# Fitting a nanobody to ribosomal protein S12

Our target is 40S ribosomal protein S12, a component of the small subunit of the eukaryotic ribosome.

Here is its sequence: MADDEPVETEEQPQVPAEGGVMDLNSALKQALKKALIHDGVARGVREAVKALDRRQAHLCILAQDCDSAEYVRLVEALAQESGIKIVKVPDGKTLGEWVGLCKLDREGKPRKVVKCSCAVIKDWGEQSEAKNFLSEQLASS

And here is the nanobody we start from: QLQLVESGGGLVQAGGSMRLSCAASRNVNIMSMGWHRQAPGKQRELVAKIILVFETYADSVKGRFTISRDNTKNTVYLQMNSLKVEDTAVYYCAARLYGQRDDYWGQGTQVTVSS

The two are predicted to dock like this:
Amino acid sequence: MADDEPVETEEQPQVPAEGGVMDLNSALKQALKKALIHDGVARGVREAVKALDRRQAHLCILAQDCDSAEYVRLVEALAQESGIKIVKVPDGKTLGEWVGLCKLDREGKPRKVVKCSCAVIKDWGEQSEAKNFLSEQLASS
Amino acid sequence: QLQLVESGGGLVQAGGSMRLSCAASRNVNIMSMGWHRQAPGKQRELVAKIILVFETYADSVKGRFTISRDNTKNTVYLQMNSLKVEDTAVYYCAARLYGQRDDYWGQGTQVTVSS
């Protein structure tokens, strides 16, 4: 019994998720959608900084491609002061899409996406599995 | 210890203007600086704050007051225009450093707006 089948490391994109295994990015997208319905998302660094400073935040999302070290330092400091967890996402275009900084075409697909380096959830909206998943994942830090 | 020294207060007629200044004793990494005010018998309230480059104002002063910051002199200013009697208060400068929980406060400067 020495044949070690390598663990599948294929990065093949591929199969659309049909039943949806909850992962961090899917949970973030769903949680942001729920919060947006209740006007519970601060979008962009200016709004996010204000929400964090006012102790209105429940979760902070920070794009990893933010090129302002000063903004990152500020957001991290404010989140730490408030005990707010930061979730990193790969890029601000994706975050901009998720927080609705875009136009939708007739088929509901996003167009003209504005980059968003930082967003904050101020009001989760209706209870969701995404919120529960995020809470469990972030509590294990 | 960081010390904050306010100046520029005094008596002014309603409709007039006044500029407050607050100088910090050291040129350190100040995350935010701002102004609060407290009228007699009232709670201290935020007037204006500048966090890095982002200005925020109380609704009661928007369009009339402007906060600005001169990092080369480690100083924050509050330009107060169209003053009203209800702006009468002691104005306090506040600052917060990165990594600090509590604000540093000045001693306050009186602003009195007469009708």
């Amino acid at each position: 019994m020495a044949d070690d089948e390598p663990v599948e490391t294929e990065e093949q994109p591929q199969v659309p998720a049909e039943g949806g295994v909850m992962d961090l990015n899917s949970a973030l997208k769903q949680a942001l959608k729920k919060a947006l319905i209740h006007d519970g998302v601060a979008r962009g660094v200016r709004e996010a900084v204000k929400a964090l400073d006012r102790r209105q935040a429940h979760l902070c999302i920070l794009a990893q491609d933010c090129d302002s070290a000063e903004y990152v330092r500020l957001v991290e400091a404010l989140a730490q002061e408030s005990g707010i967890k930061i979730v990193k996402v790969p890029d601000g275009k994706t975050l901009g899409e998720w927080v609705g900084l875009c136009k939708l075409d007739r088929e509901g697909k996003p167009r003209k996406v504005v980059k968003c380096s930082c967003a904050v959830i101020k009001d989760w909206g209706e209870q969701s599995e995404a919120k529960n998943f995020l809470s469990e994942q972030l509590a294990s830090s | 210890q960081l010390q904050l020294v306010e100046s520029g207060g005094g008596l002014v007629q309603a409709g007039g203007s006044m500029r407050l200044s607050c100088a910090a004793s050291r040129n350190v990494n100040i995350m935010s600086m701002g102004w609060h005010r407290q009228a007699p018998g009232k709670q201290r309230e935020l007037v204006a704050k500048i966090i890095l480059v982002f200005e925020t104002y109380a609704d009661s002063v928007k369009g009339r007051f402007t906060i600005s910051r001169d990092n080369t002199k480690n100083t924050v200013y509050l330009q107060m225009n169209s003053l009203k009697v209800e702006d009468t208060a002691v104005y306090y400068c506040a600052a917060r450093l990165y990594g600090q929980r509590d604000d540093y406060w000045g001693q306050g400067t009186q602003v009195t707006v007469s009708s």

The site is mostly helical. One stretch of the target runs from Val45 to Arg55 and is rich in charged side chains, while another, from Glu70 to Glu81, includes Tyr71, Leu74 and Leu78. We number residues sequentially along each chain, without an antibody numbering scheme.

Every structure and outcome we discuss is a computer prediction, and nothing has been measured at the bench. Each round makes one substitution in the running best and compares the variant with it.

## Contacts across the binding loops

We begin with K49I, in the nanobody's second binding loop, CDR2, where Lys49 forms a salt bridge with the target's Asp53. The variant scores far below the starting design. It has no reliable placement on the target, so we cannot describe new contacts, but isoleucine has no charge to offer an aspartate, and that is a likely cost.

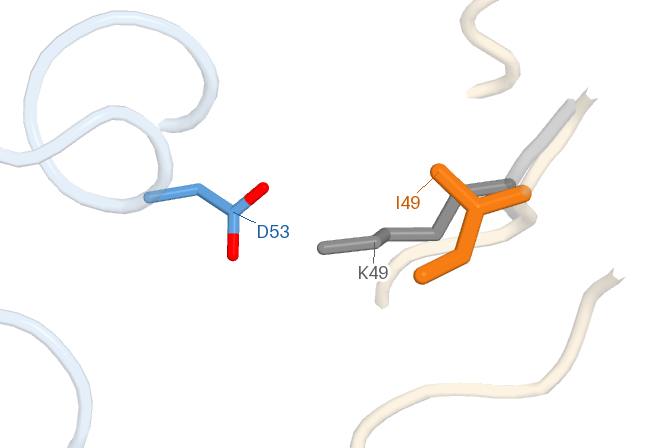
K49I beside the target's Asp53, with the variant laid onto the earlier pose, the old side chain in gray, the new one in orange and the target residue in blue. Each close-up shows one of several predicted models, with close polar atoms joined by dashes; some don't hold up in repeat predictions, and the text doesn't count them.

Round two, I51V, removes a single carbon from the binder's Ile51, which rests against the target's Val49, Asp53 and Leu74. Predicted binding is weaker, and the bound arrangement becomes uncertain. Isoleucine touches both stretches of the site, and valine may be too short to span them.

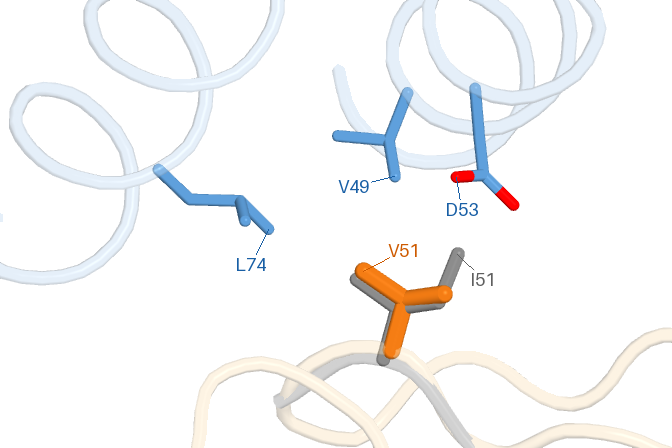
I51V with the target's Val49, Asp53 and Leu74.

In round three we move to CDR1 for M31N. The binder's Met31 lies against the target's Leu74 and Leu78. This substitution is predicted to impair binding severely, and no dependable pose emerges. A short, polar amide is presumably a poor partner for a greasy patch of leucines.

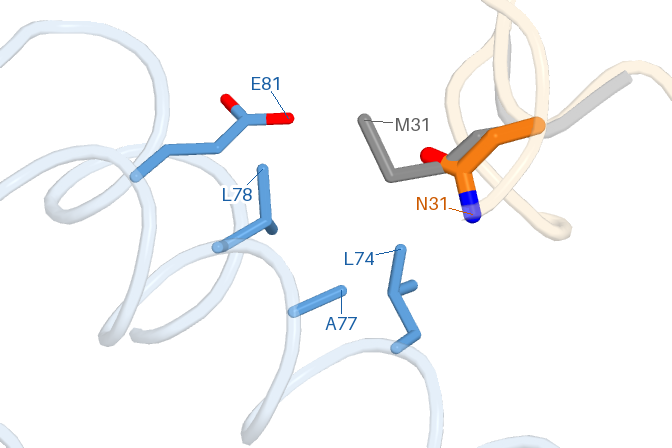
M31N laid onto the earlier pose, near the target's Leu74, Ala77, Leu78 and Glu81.

Round four is F54M. In CDR2, the ring of Phe54 sits among the target's Val45, Arg46, Val49, Tyr71 and Leu74. The modelled interface deteriorates sharply, leaving no trustworthy view of the new contacts. Methionine is hydrophobic too, which suggests that the breadth and rigidity of the ring matter here.

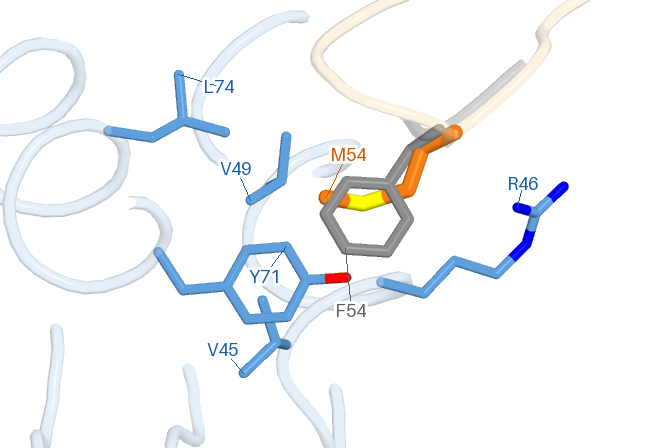
F54M among the target's Val45, Arg46, Val49, Tyr71 and Leu74.

Round five takes us to CDR3 with Y98E, replacing a tyrosine that leans on the target's Arg73, Leu74 and Ala77. The variant is predicted to bind much worse and cannot be placed with confidence. You might imagine glutamate pairing with Arg73, but any such attraction apparently fails to make up for the lost ring. Our starting design is still the running best.

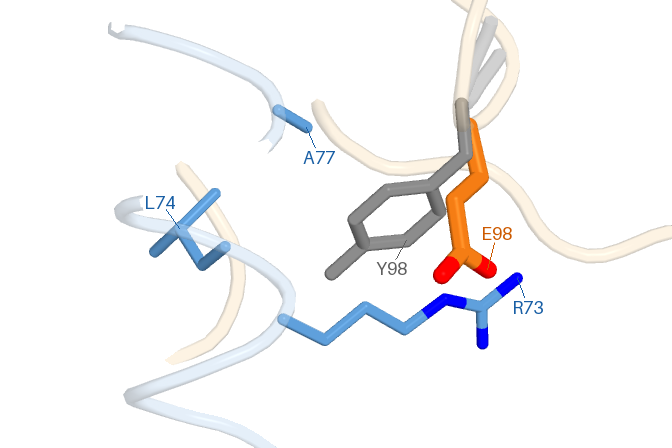
Y98E superimposed on the earlier pose, with the target's Arg73, Leu74 and Ala77.

## Either side of the CDR2 phenylalanine

Round six, E55D, shortens the binder's Glu55, which only grazes the target's Arg46 and Lys50. Predicted binding is essentially unchanged. Asp55 does gain a salt bridge and a backbone hydrogen bond with Arg46, but perhaps these only repay the cost of taking polar groups away from water. We do not carry it forward.

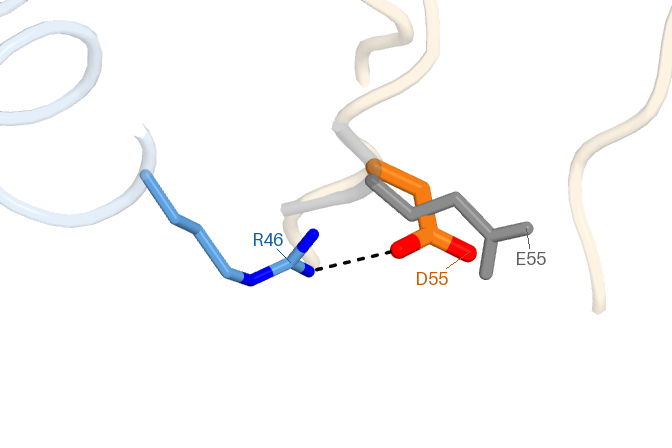
E55D next to the target's Arg46.

Round seven makes E55P at that same glutamate, with its faint contact to the target's Arg46 and Lys50. This variant scores above the running best and takes its place. Proline touches those residues just as lightly, so the contacts do not explain the gain. One possibility is that its ring holds the loop in a shape suited to binding.

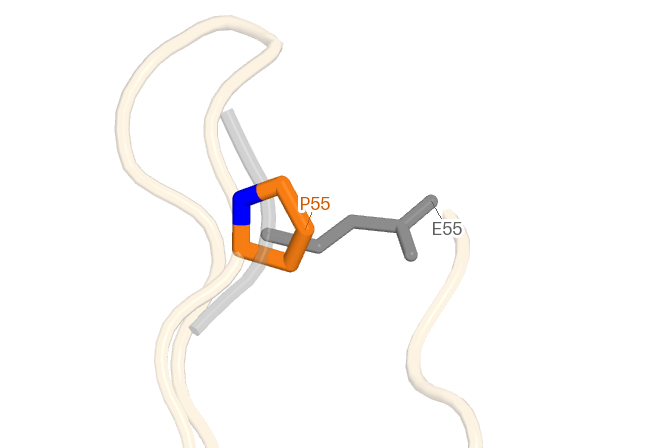
E55P, with no target residue near enough to be drawn.

With Pro55 in place, round eight brings V53E, at a binder valine that just brushes the target's Tyr71. The modelled interface improves. Glu53 both lies against Tyr71 and forms a hydrogen bond with it, so the benefit probably comes from a longer side chain with a polar tip. The running best now carries V53E/E55P.

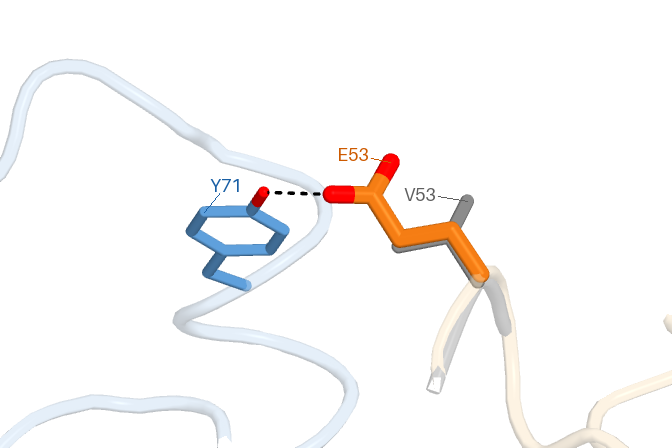
V53E alongside the target's Tyr71.

## Around the target's leucines and Asp53

Round nine is Y98L, again at the binder tyrosine that covers the target's Arg73, Leu74 and Ala77. Predicted binding is far weaker. Leucine keeps only the contact with Ala77, and a hydrogen bond that the running best makes from its Asn29 to the target's Arg73 also disappears. Taken with the glutamate variant, this suggests that the position needs the broad surface of a ring.

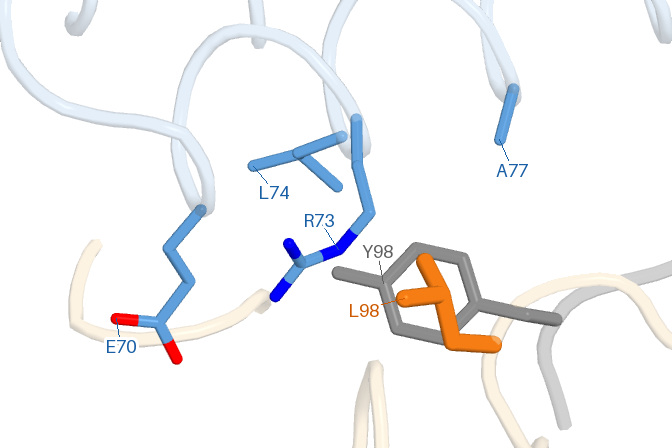
Y98L with the target's Glu70, Arg73, Leu74 and Ala77.

In round ten, M31Y puts an aromatic side chain where the binder's methionine meets the target's Leu74 and Leu78. It scores far below the running best. Tyr31 finds no lasting contact, and the nanobody shifts. Its Leu52 leaves the target's Glu70 and Leu74 for Arg46 and Val49, its Ile30 moves onto Glu70, and its Asn29 loses the hydrogen bond to Arg73. Tyrosine may be too bulky and stiff for a space that methionine can bend into.

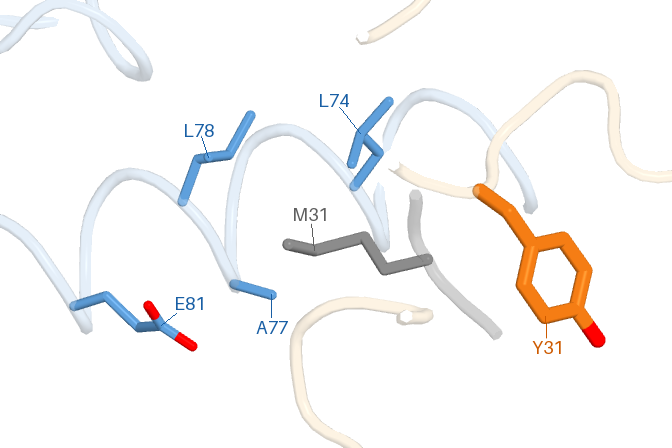
M31Y near the target's Leu74, Ala77, Leu78 and Glu81.

Round eleven, K49L, returns to the binder lysine that pairs with the target's Asp53. The variant is predicted to bind worse. Leucine hardly reaches the aspartate, and the salt bridge is gone. Since isoleucine also falls short here, the positive charge is probably what this position contributes.

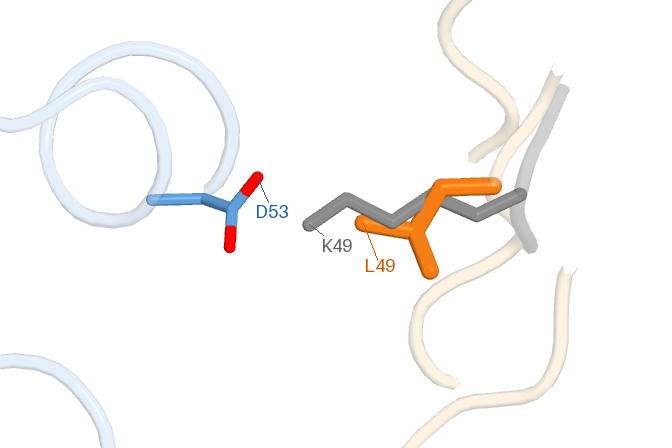
K49L opposite the target's Asp53.

Round twelve is M31D, placing an acid where the binder's Met31 touches the target's Leu74 and Leu78. The modelled interface deteriorates greatly, and no reliable pose remains. Burying a charge against leucines is generally costly. Asparagine, tyrosine and aspartate together point to a need for a nonpolar, flexible side chain of moderate size.

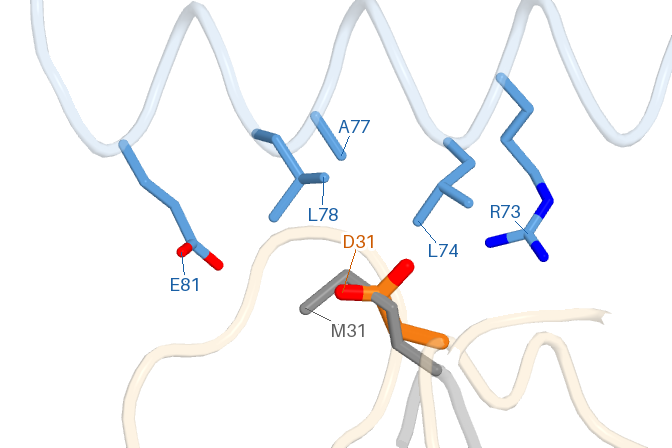
M31D with the target's Arg73, Leu74, Ala77, Leu78 and Glu81.

## The polar rim

Round thirteen makes T56D in CDR2. Thr56 forms a hydrogen bond with the target's Arg54 in the starting design, but in the running best it merely skims Lys50. The substitution is predicted to improve binding. Asp56 settles against Lys50 and forms a salt bridge with Arg54, which seems to outweigh its closeness to the target's negatively charged Asp53. We keep it, so the running best becomes V53E/E55P/T56D.

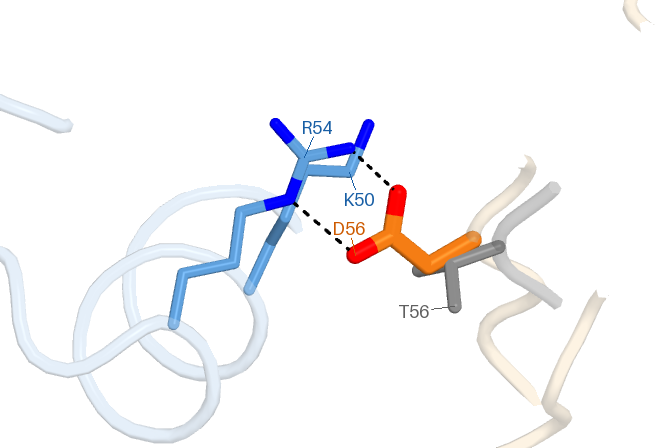
T56D beside the target's Lys50 and Arg54.

In round fourteen, N29D changes the CDR1 asparagine that is hydrogen-bonded to the target's Arg73. The variant scores about level with the running best. The hydrogen bond becomes a salt bridge, but an ion pair competing with water may be worth little more than the neutral contact it replaces. Asn29 stays.

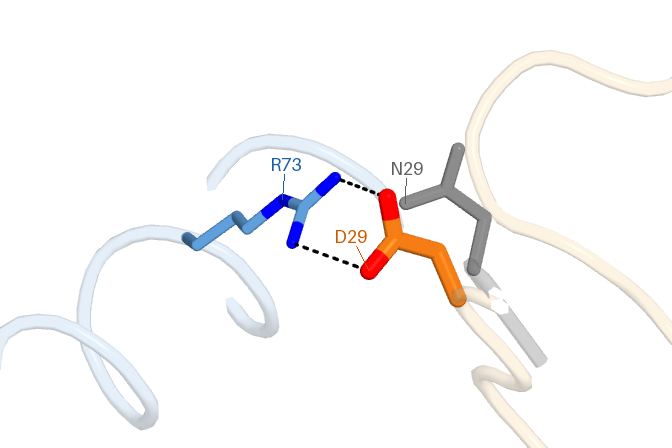
N29D facing the target's Arg73.

Round fifteen, D56E, lengthens the binder's Asp56, which touches the target's Lys50, pairs with Arg54 and sits near Asp53. Predicted binding is weaker. Glutamate keeps the packing and the salt bridge, and even avoids the nearby like charge, so the contacts leave this result unexplained. The longer side chain may cost more to hold still.

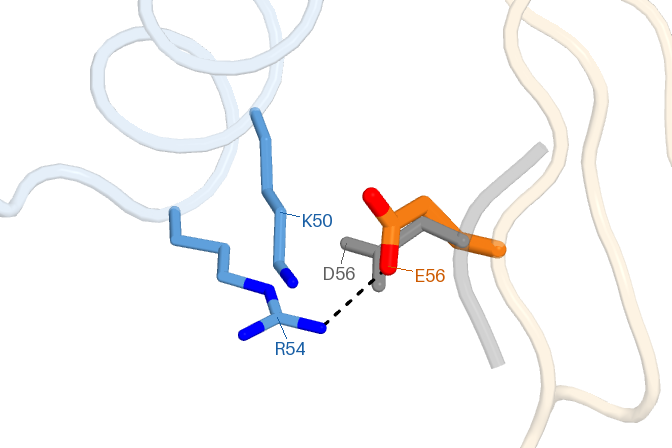
D56E with the target's Lys50 and Arg54.

Round sixteen is E53P, at the binder glutamate that rests on the target's Tyr71 and shares a hydrogen bond with it. This one is predicted to impair binding. Proline still touches Tyr71 but loses the hydrogen bond, and the binder's neighboring Leu52 comes away from Glu70, Tyr71 and Leu74. Proline likely reshapes the loop here, so its benefit at position 55 does not transfer.

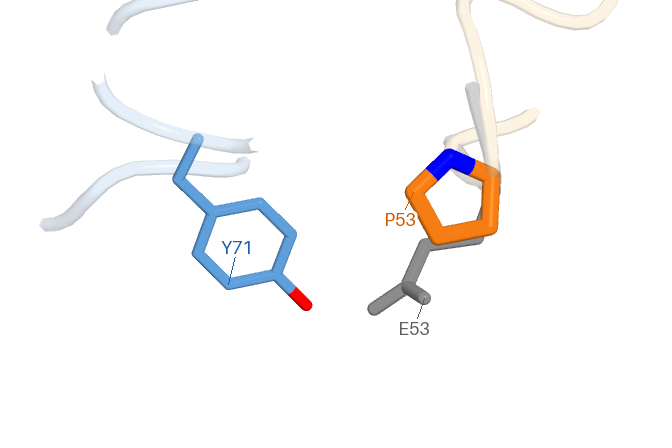
E53P next to the target's Tyr71.

In round seventeen, D56G removes the binder side chain that lies against the target's Lys50 and bridges to Arg54, close to Asp53. The variant scores below the running best. Glycine makes no persistent contact with the target, and any relief from charge repulsion appears too small to offset the lost packing and salt bridge.

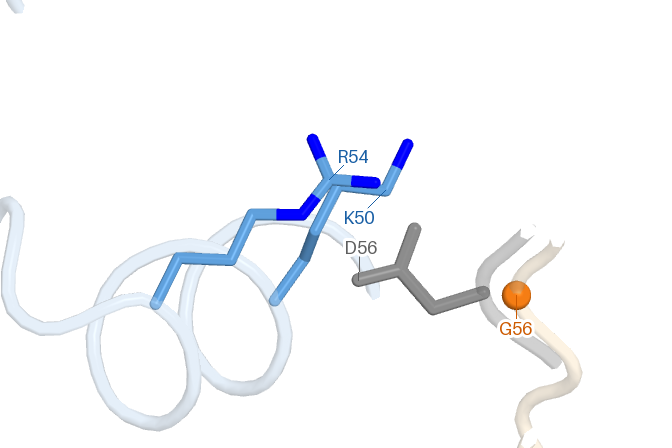
D56G near the target's Lys50 and Arg54.

## The interface as a whole

The best design overall carries V53E/E55P/T56D. It is predicted to bind far better than the starting nanobody, and its interface is modelled with confidence.

Here is its sequence: QLQLVESGGGLVQAGGSMRLSCAASRNVNIMSMGWHRQAPGKQRELVAKIILEFPDYADSVKGRFTISRDNTKNTVYLQMNSLKVEDTAVYYCAARLYGQRDDYWGQGTQVTVSS

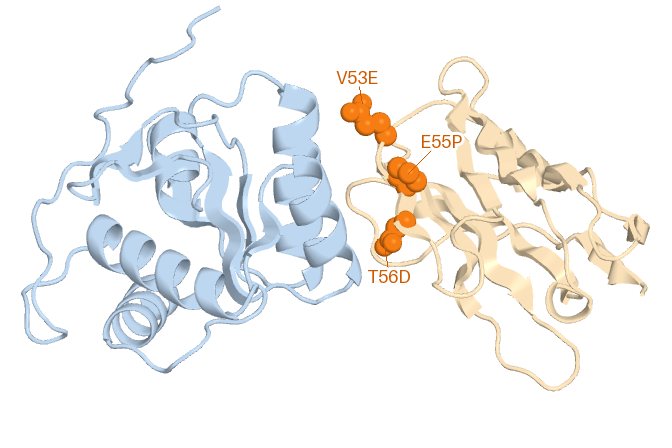
The whole final complex, with the target in pale blue, the binder in pale orange and the side chains of V53E/E55P/T56D as orange spheres.

So what does this target want from a binder? The predictions favor a closely fitted hydrophobic center around its Leu74, supplied by the binder's Met31, Ile51, Leu52, Phe54 and Tyr98. That means flexible methionine at 31, the full length of isoleucine at 51, and aromatic rings at 54 and 98. Leu52 is never substituted, so we infer its role from its contacts.

Around that center, they favor polar side chains of suitable reach on the binder: lysine at 49 for the target's Asp53, glutamate at 53 for its Tyr71, and the short acid aspartate at 56 for its Lys50 and Arg54. Proline is preferred at 55, possibly for loop shape. The binder's Arg96 also pairs with the target's Asp53 and Glu81, although no round tests its importance.

An added salt bridge at binder position 29 or 55 brings no clear predicted gain. What the predictions advise against is putting polar or bulky residues at 31, giving up the ring at 54 or 98, shortening 51, removing the charge at 49, placing proline at 53, or lengthening or removing the side chain at 56.